Q: The target is UPF0102 protein Smed_3545 from Sinorhizobium medicae.

Target sequence: MKAERSDDLKLKALKRGHLAEYRAALCLILKGYRIVAMRYRTRLGEIDIIARRGDLIACVEVKARRSFDDAIFAVSSTAQRRIRAASEVWLSRQGDFHRLSLRYDIVAVMPWRWPRHLTDAF

Starting antibody Fv: VH: QVQLVQSGAEVKKPGSSVKVSCKASGGTSTIMLIHWVRQAPGQGLEWMGEIFLIVGKKDYNQRFKGRVTITADESTSTAYMELSSLRSEDTAVYYCARLDYRRGGRFFDIWGQGTLVTVSS VL: DIVMTQTPLSLSVTPGQPASISCRSSQSLLTSDGYSRLHWYLQKPGQSPQLLIYERRYLFSGVPDRFSGSGSGTDFTLKISRVEAEDVGVYYCMQLYEALITFGQGTKLEIK

A model of the two together, with the target as the first chain:
């Protein structure tokens, strides 16, 4: 009972104030990415984190969930289209876009566990 | 799944213009980076330019400076390439192609069927 | 401009024999992430180009595994372990390292 309540409070705290996104960003930084944008919004869609490592751009969906399996299956086809649209808007504005390639990732942020990074998730 | 379908062959006189269309259909995506490449008879491939369909941002090969105009209509998922001041050496098959920049790569994965443009008196 | 030079420009091969096509770029195509922005296309008679090998070495979906790519830096090779009749056409290398995209001159492969 205390463990379930504690997990719920932690999960709520992760979602409130965007703590999950900051934990995901830290995970990416430790893996050698530079954070290019947080909560990137356009008329066509939005991306939680845009991160760069060399010429690779990771467009990251952050999921705060109880388990990794839940996080993997959370990105709907509609959300995927919106993320892809926003990423093309972002890409088109880069001076070096000719060199860049994109990857669409999930970072699952879970209570009491280190974030897990699923590359090329969608 | 995604297909690029181009407009039909054209015969043009020197000094005139041609506008070739490239419509993206099928699949889930109308969001594409479309490139134009031409091939003169018996010769190799030559890149002409590119356009982001969604935002209309374009870039050109400077060899065609001032003669090529690439546009897009995002509502119909169609890219257009217009070549003006046509010369006989512009006789070629004109291709559109999608650049796939995903999964860490950058390559053309889908090509249109090509449009023959013949420039003759 | 990155100049792409293919050799040979023409190749006649007996069916079942290997073939090798070289491509040289005027500058390195290597990215900071270790990818080589070099791709191989086949244009069969009367058709649009089709992708065979991307990023120097990866086989595109549906391409027979008798095709392979290798090389590094500025020197790249496409190999066909056993040439078949369906392999007839013109082979192009292409670089996508910079804004100006350039192709090799093409290598016409014919069956003897």
């Amino acid at each position: 009972m205390k463990a379930e309540r504690s997990d719920d409070l932690k999960l709520k705290a992760l979602k409130r104030g965007h703590l999950a996104e900051y934990r995901a960003a830290l995970c990416l930084i430790l893996k050698g990415y530079r954070i290019v944008a947080m909560r990137y919004r356009t008329r066509l869609g939005e991306i939680d984190i845009i991160a760069r490592r060399g010429d690779l751009i990771a467009c990251v969906e952050v999921k705060a969930r109880r388990s990794f399996d839940d996080a993997i299956f959370a990105v709907s086809s509609t959300a995927q289209r919106r993320i892809r649209a926003a990423s093309e808007v972002w890409l088109s504005r880069q001076g070096d876009f000719h060199r860049l390639s994109l990857r669409y990732d999930i970072v699952a942020v879970m209570p009491w566990r280190w974030p897990r990074h699923l590359t090329d998730a969608f | 799944q995604v297909q690029l379908v181009q407009s039909g062959a054209e015969v043009k006189k020197p000094g005139s213009s041609v506008k070739v269309s490239c419509k993206a259909s099928g699949g889930t995506s109308t969001i594409m980076l479309i490139h134009w490449v031409r091939q003169a008879p018996g010769q190799g491939l030559e890149w002409m330019g590119e356009i982001f369909l969604i935002v209309g941002k374009k870039d050109y090969n400077q060899r065609f400076k001032g003669r090529v105009t690439i546009t897009a209509d995002e509502s119909t998922s169609t890219a257009y390439m217009e070549l003006s001041s046509l010369r006989s050496e512009d006789t070629a098959v004109y291709y559109c192609a999608r650049l796939d920049y995903r999964r860490g790569g950058r390559f053309f994965d889908i090509w249109g069927q090509g449009t023959l443009v013949t420039v003759s008196s | 401009d990155i100049v792409m030079t293919q050799t040979p420009l023409s190749l006649s091969v007996t069916p079942g024999q290997p073939a090798s096509i070289s491509c040289r770029s005027s500058q390195s195509l290597l990215t900071s992430d270790g990818y080589s922005r070099l791709h191989w296309y086949l244009q069969k008679p009367g058709q649009s180009p089709q992708l065979l090998i991307y990023e120097r070495r990866y086989l595109f979906s549906g391409v027979p595994d008798r095709f392979s790519g290798s090389g590094s830096g500025t020197d790249f090779t496409l190999k066909i372990s056993r040439v078949e009749a369906e392999d007839v056409g013109v082979y192009y290398c292409m670089q996508l390292y910079e804004a100006l995209i350039t192709f090799g001159q093409g290598t016409k492969l014919e069956i003897k």

A: All structures and binding outcomes here are computed predictions, not measurements.

Q: Take HC and LC as the antibody's heavy and light chains, each numbered sequentially, and unlabelled residues as the target's. What does HC R102Y do?

A: It is computed to be neutral, so the starting design stays the current lead. Tyrosine still lies against Y104, removes a positive charge near R84 and hydrogen-bonds to E88. However, HC R103 loses its salt bridge to D120, which may offset those gains.

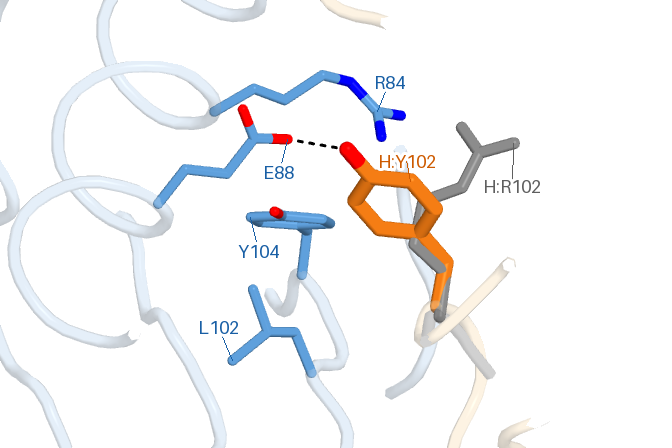
HC R102Y is shown with the old side chain in gray, the new one in orange and target R84, E88, L102 and Y104 in blue. Only one of the repeated predictions is pictured each time, with dashes for its possible hydrogen bonds; a bond that most other predictions lack is treated as absent in the text.

Q: What about HC V55T?

A: This change is predicted to stabilize the complex and enters the current lead. Threonine is about valine's size and keeps this CDR-H2 position against V89, while its hydroxyl adds a hydrogen bond to S92. That mix of polar and nonpolar character probably suits the helix surface, even though HC K57 gives up its bond to the S92 backbone.

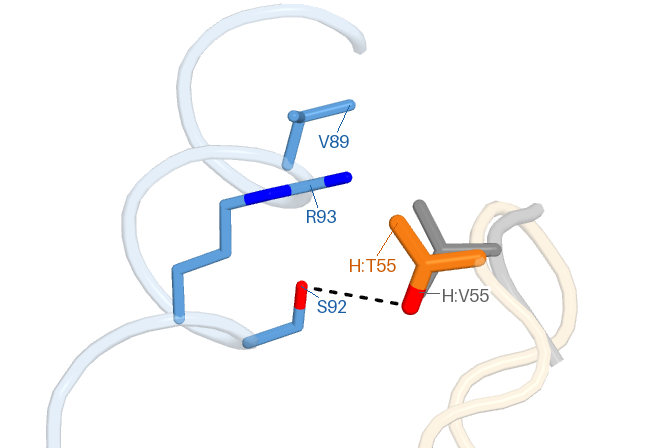
HC V55T is shown beside target V89, S92 and R93.

Q: And next door, HC I54W?

A: The variant is expected to be a much weaker binder. Isoleucine nestles among L44, A85, E88 and V89, whereas tryptophan retains only L44. HC I31 also loses its packing against A85 and E88, suggesting that the large ring disturbs the fit along the helix.

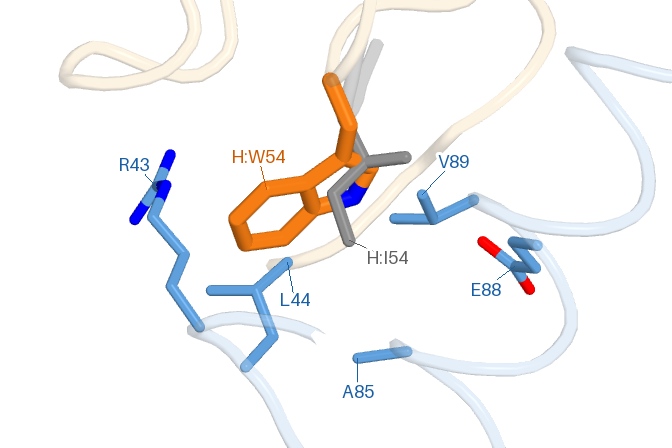
HC I54W appears with target L44, A85, E88 and V89.

Q: How does HC M32Y fare?

A: It is computed to be unfavorable. This CDR-H1 position trades a backbone hydrogen bond to E88 for packing against A85 and E88. Meanwhile HC I31 loses those same partners and HC F52 loses E88, so the ring may gain its place at its neighbors' expense.

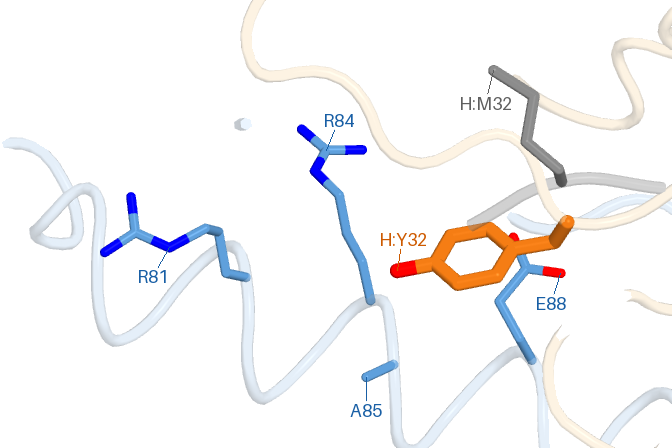
HC M32Y is drawn with target R84, A85 and E88.

Q: What happens with HC M32Y + HC F52Y + LC Y97A?

A: Together they are predicted to destabilize the complex greatly. HC Y32 only grazes E88, HC Y52 keeps phenylalanine's partners (E88, L91, S92 and F97), and LC position 97 stays at the fringe of R99. Packing is lost between HC I54 and A85 and E88, and between HC T55 and V89. A looser CDR-H2 may explain the drop, though no single change can be blamed.

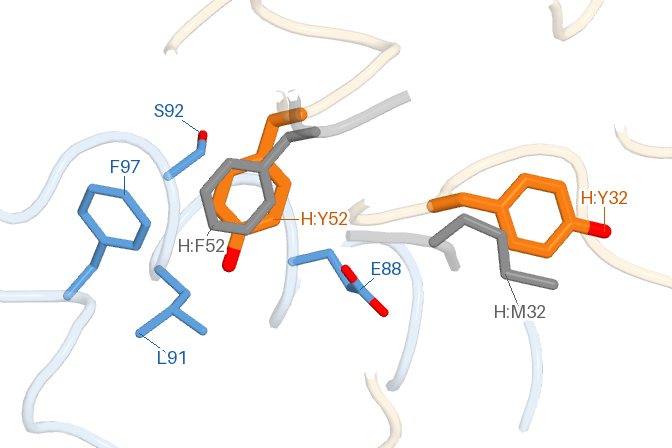
HC F52Y + HC M32Y are shown with target E88, L91, S92 and F97.

Q: And HC G105A + LC D33N?

A: The pair is computed to be favorable, and both join the current lead. In CDR-L1, aspartate sits near the similarly negative D55. Neutral asparagine removes that repulsion, keeps the hydrogen bonds to the D55 and L56 backbone and also reaches the backbone of R53. LC S32 gains a bond to the D55 backbone, while HC A105 retains glycine's backbone bond to S101. The contacts point toward the light chain, but this step cannot separate the changes.

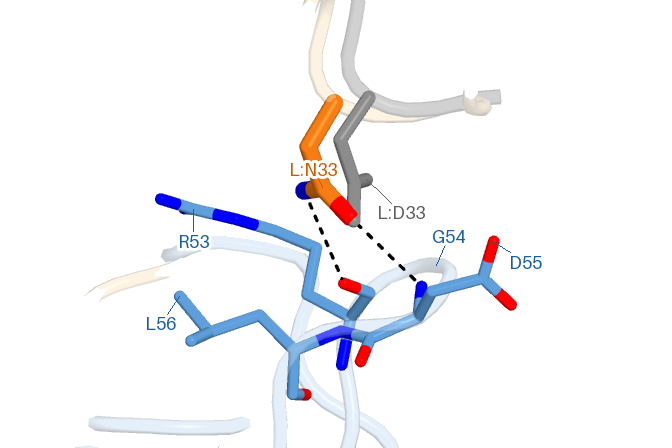
LC D33N appears beside target R53, G54, D55 and L56.

Q: What comes of HC I31D + HC R102Y?

A: A far weaker binder is expected. Aspartate still rests against A85 and E88, but puts a negative charge beside a glutamate where a hydrophobic group used to sit. HC Y102 has no lasting target contact, and HC M32, HC F52 and HC I54 all lose contacts with E88.

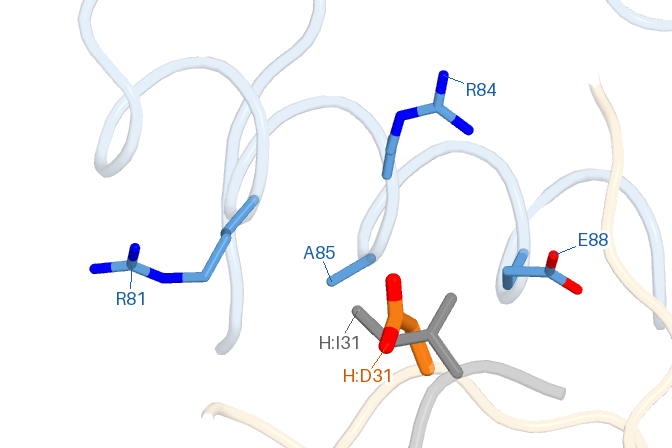
HC I31D is shown with target R84, A85 and E88.

Q: How about HC T30D + LC L96S + LC Y97L?

A: This set is predicted to stabilize the complex, and all three are carried forward. HC position 30 makes no persistent contact before or after. In CDR-L3, LC position 96 still just brushes H98, and LC L97 skims H98 as well as R99. HC I31 loses its packing on E88. These contacts do not explain the gain.

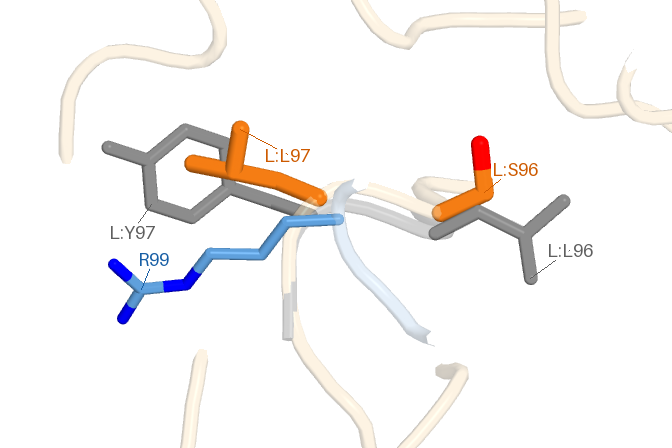
LC Y97L + LC L96S are drawn with target R99.

Q: What does HC I31D + LC I101P give?

A: It is computed to be strongly unfavorable. HC D31 gains a backbone hydrogen bond to E88, which isoleucine now only grazes, but brings like charges together. LC position 101 has no stable contact either way. HC Y101 and HC G104 lose their backbone bonds to S101, and either the repulsion or proline's rigid backbone could be responsible.

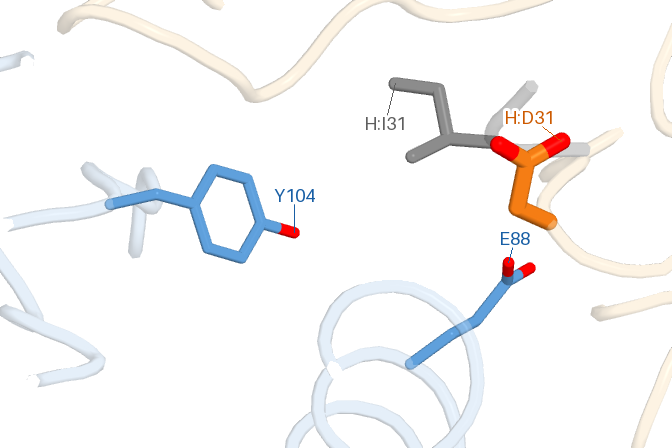
HC I31D appears with target E88 and Y104.

Q: And HC I31Y + HC A105Q?

A: These changes are predicted to destabilize the complex severely. Tyrosine settles against L44, A85 and E88, but glutamine loses alanine's backbone bond to S101, and the antibody shifts on the target. The added bulk at one or both sites may not fit the earlier arrangement.

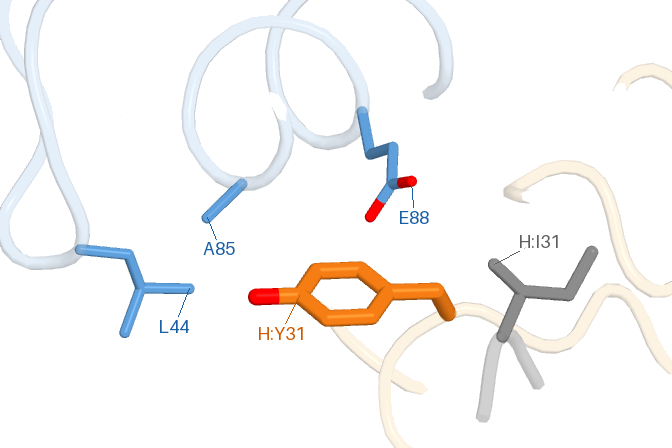
HC I31Y is shown with target L44, A85 and E88, with the old binder overlaid on the new pose.

Q: What about HC I31D + HC R102Y + LC T31S?

A: This variant is expected to be a much weaker binder. HC D31 sits close to the charge of E88, HC Y102 loses arginine's packing against Y104, and LC S31 gives up a faint contact with D55. Every step containing HC I31D fares badly, which suggests that acid is unwelcome beside E88, although that change never appears alone.

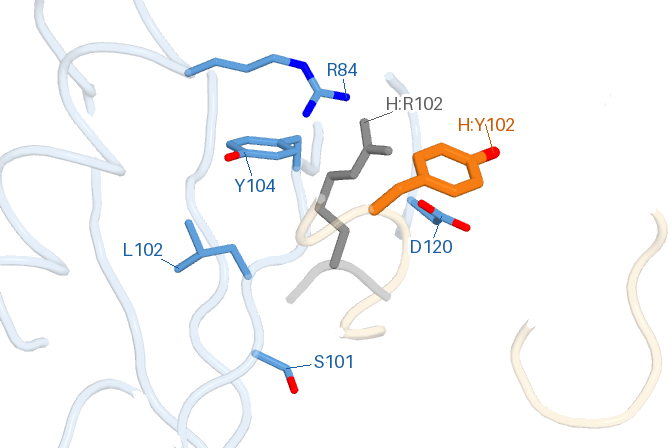
HC R102Y is drawn with target R84, Y104 and D120.

Q: How does HC A105S + LC L97Y compare?

A: Predicted stability is essentially unchanged, and the current lead stays. Serine keeps alanine's backbone bond to S101, and the restored tyrosine only brushes R99. A small residue at HC position 105 seems sufficient, and LC position 97 appears tolerant, unless the two effects cancel.

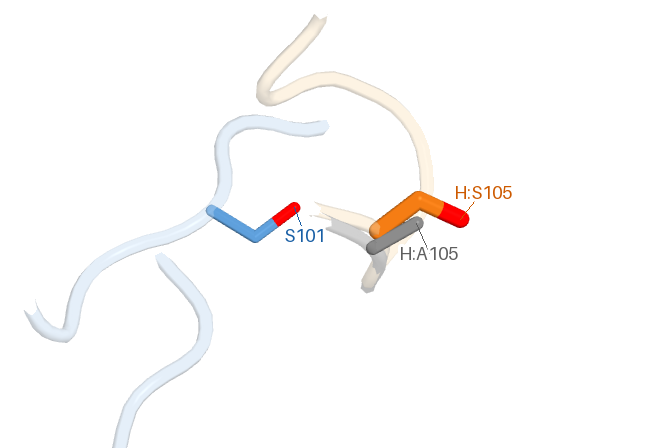
HC A105S appears beside target S101.

Q: What is the result of HC S29N + HC R102W?

A: The combination is computed to be highly unfavorable. Asparagine turns a glancing contact with R81 into packing and a hydrogen bond, and tryptophan keeps Y104 without repelling R84. Yet HC M32 loses its bond to E88, HC I54 leaves A85 and HC T55 leaves V89. The local gains may cost too much along the helix.

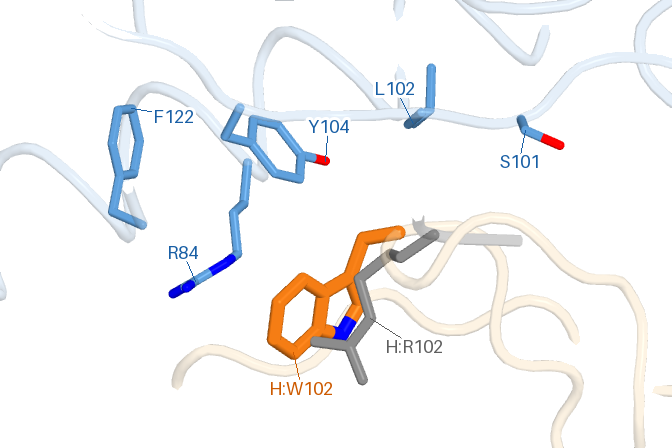
HC R102W is shown with target R84, L102, Y104 and F122.

Q: And HC M32N + HC R102Y + LC L100P?

A: The expected result is a weaker binder. HC Y102 hydrogen-bonds to R84 and E88 and lies against R84, L102 and Y104. However, HC N32 swaps the backbone bond to E88 for packing, HC F52 loses E88 and HC K57 loses F97. LC position 100 has no consistent contact in either form. One well-connected residue does not ensure a better interface.

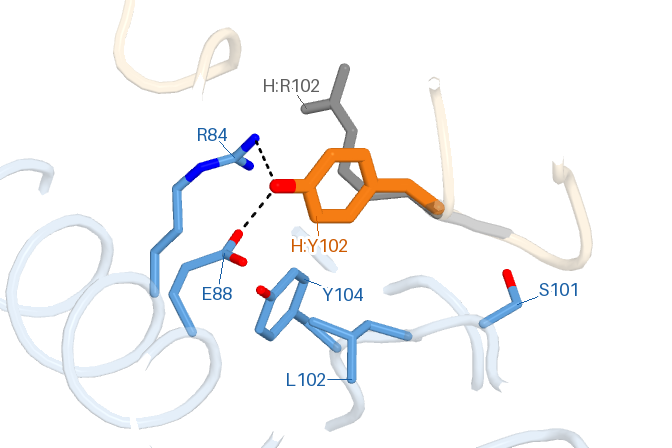
HC R102Y is drawn with target R84, E88, L102 and Y104.

Q: What does HC F52K + HC Y101M + LC A99W do?

A: It is predicted to destabilize the complex sharply, leaving no reliable placement from which to read new contacts. In the current lead, HC F52 covers E88, L91, S92 and F97, HC Y101 hydrogen-bonds to E88 and rests on L91 and L102, and LC A99 meets H98. Removing the aromatic rings plausibly breaks up the hydrophobic center, though tryptophan might also crowd H98.

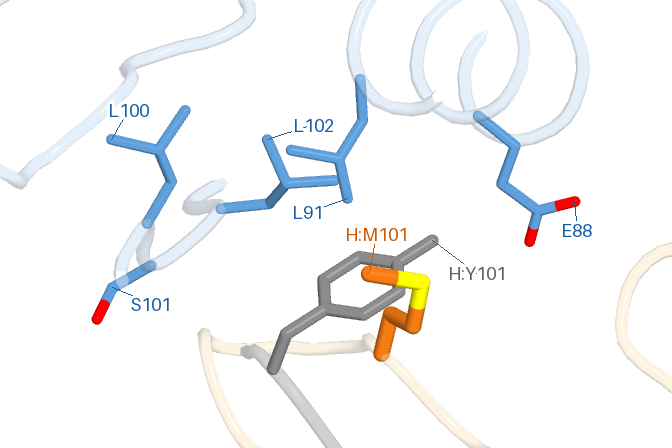
HC Y101M appears with target E88, L91, S101 and L102.

Q: What about HC R103K + HC R106F?

A: This step is computed to be very unfavorable. Lysine keeps the charge but loses both the D120 salt bridge and the backbone pairing with L102. Phenylalanine lies against F97 and H98, but its ring cannot replace arginine's hydrogen bonds to the backbone of F97, H98 and L100. Arginine's reach and multiple donors probably matter at one or both CDR-H3 sites.

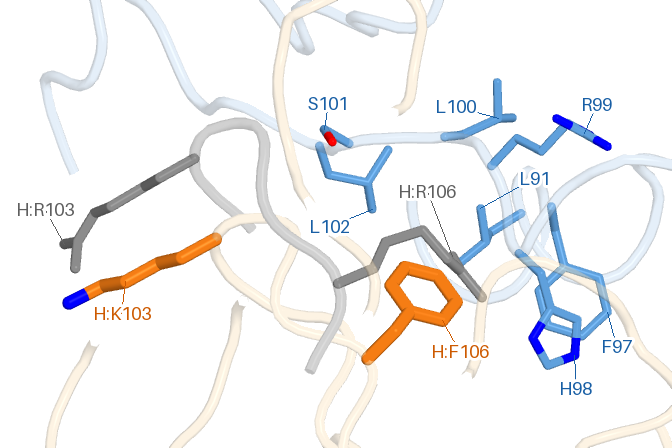
HC R106F + HC R103K are shown with target F97, H98, R99, L100 and L102.

Q: Which design is best overall?

A: It carries HC T30D + HC V55T + HC G105A + LC D33N + LC L96S + LC Y97L. It is expected to be a much stronger binder than the start, and its interface is predicted with confidence.

Final design: VH: QVQLVQSGAEVKKPGSSVKVSCKASGGTSDIMLIHWVRQAPGQGLEWMGEIFLITGKKDYNQRFKGRVTITADESTSTAYMELSSLRSEDTAVYYCARLDYRRGARFFDIWGQGTLVTVSS VL: DIVMTQTPLSLSVTPGQPASISCRSSQSLLTSNGYSRLHWYLQKPGQSPQLLIYERRYLFSGVPDRFSGSGSGTDFTLKISRVEAEDVGVYYCMQSLEALITFGQGTKLEIK

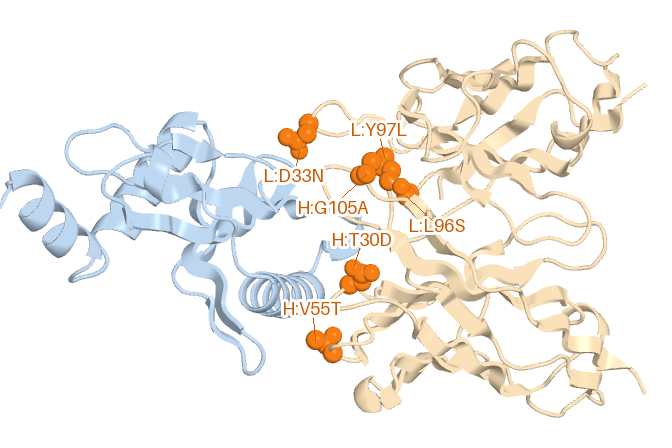
The whole final complex is shown with the target in pale blue, the binder in pale orange and side chains that differ from the start as orange spheres.

Q: What does this target want from a binder?

A: The predictions favor a close fit along the helix from A85 to S92 and onto F97. That means aromatic rings at HC F52 and HC Y101, a compact hydrophobic side chain at HC I54, and a small hydroxyl-bearing one at HC T55, the only gain traced to a single change.

They also favor keeping CDR-H3's backbone bonded to the strand at S101 and L102, with a small residue at HC position 105. HC R103 should reach D120, and HC R106 the backbone around H98. At LC position 33, a neutral amide appears to suit the loop around D55.

The predictions argue against an acid at HC position 31 and bulky rings at HC positions 32 and 54. On evidence from combined changes, they also discourage replacing the central aromatics, HC R103 or HC R106. New contacts tend not to pay when neighboring residues lose their hold on the helix.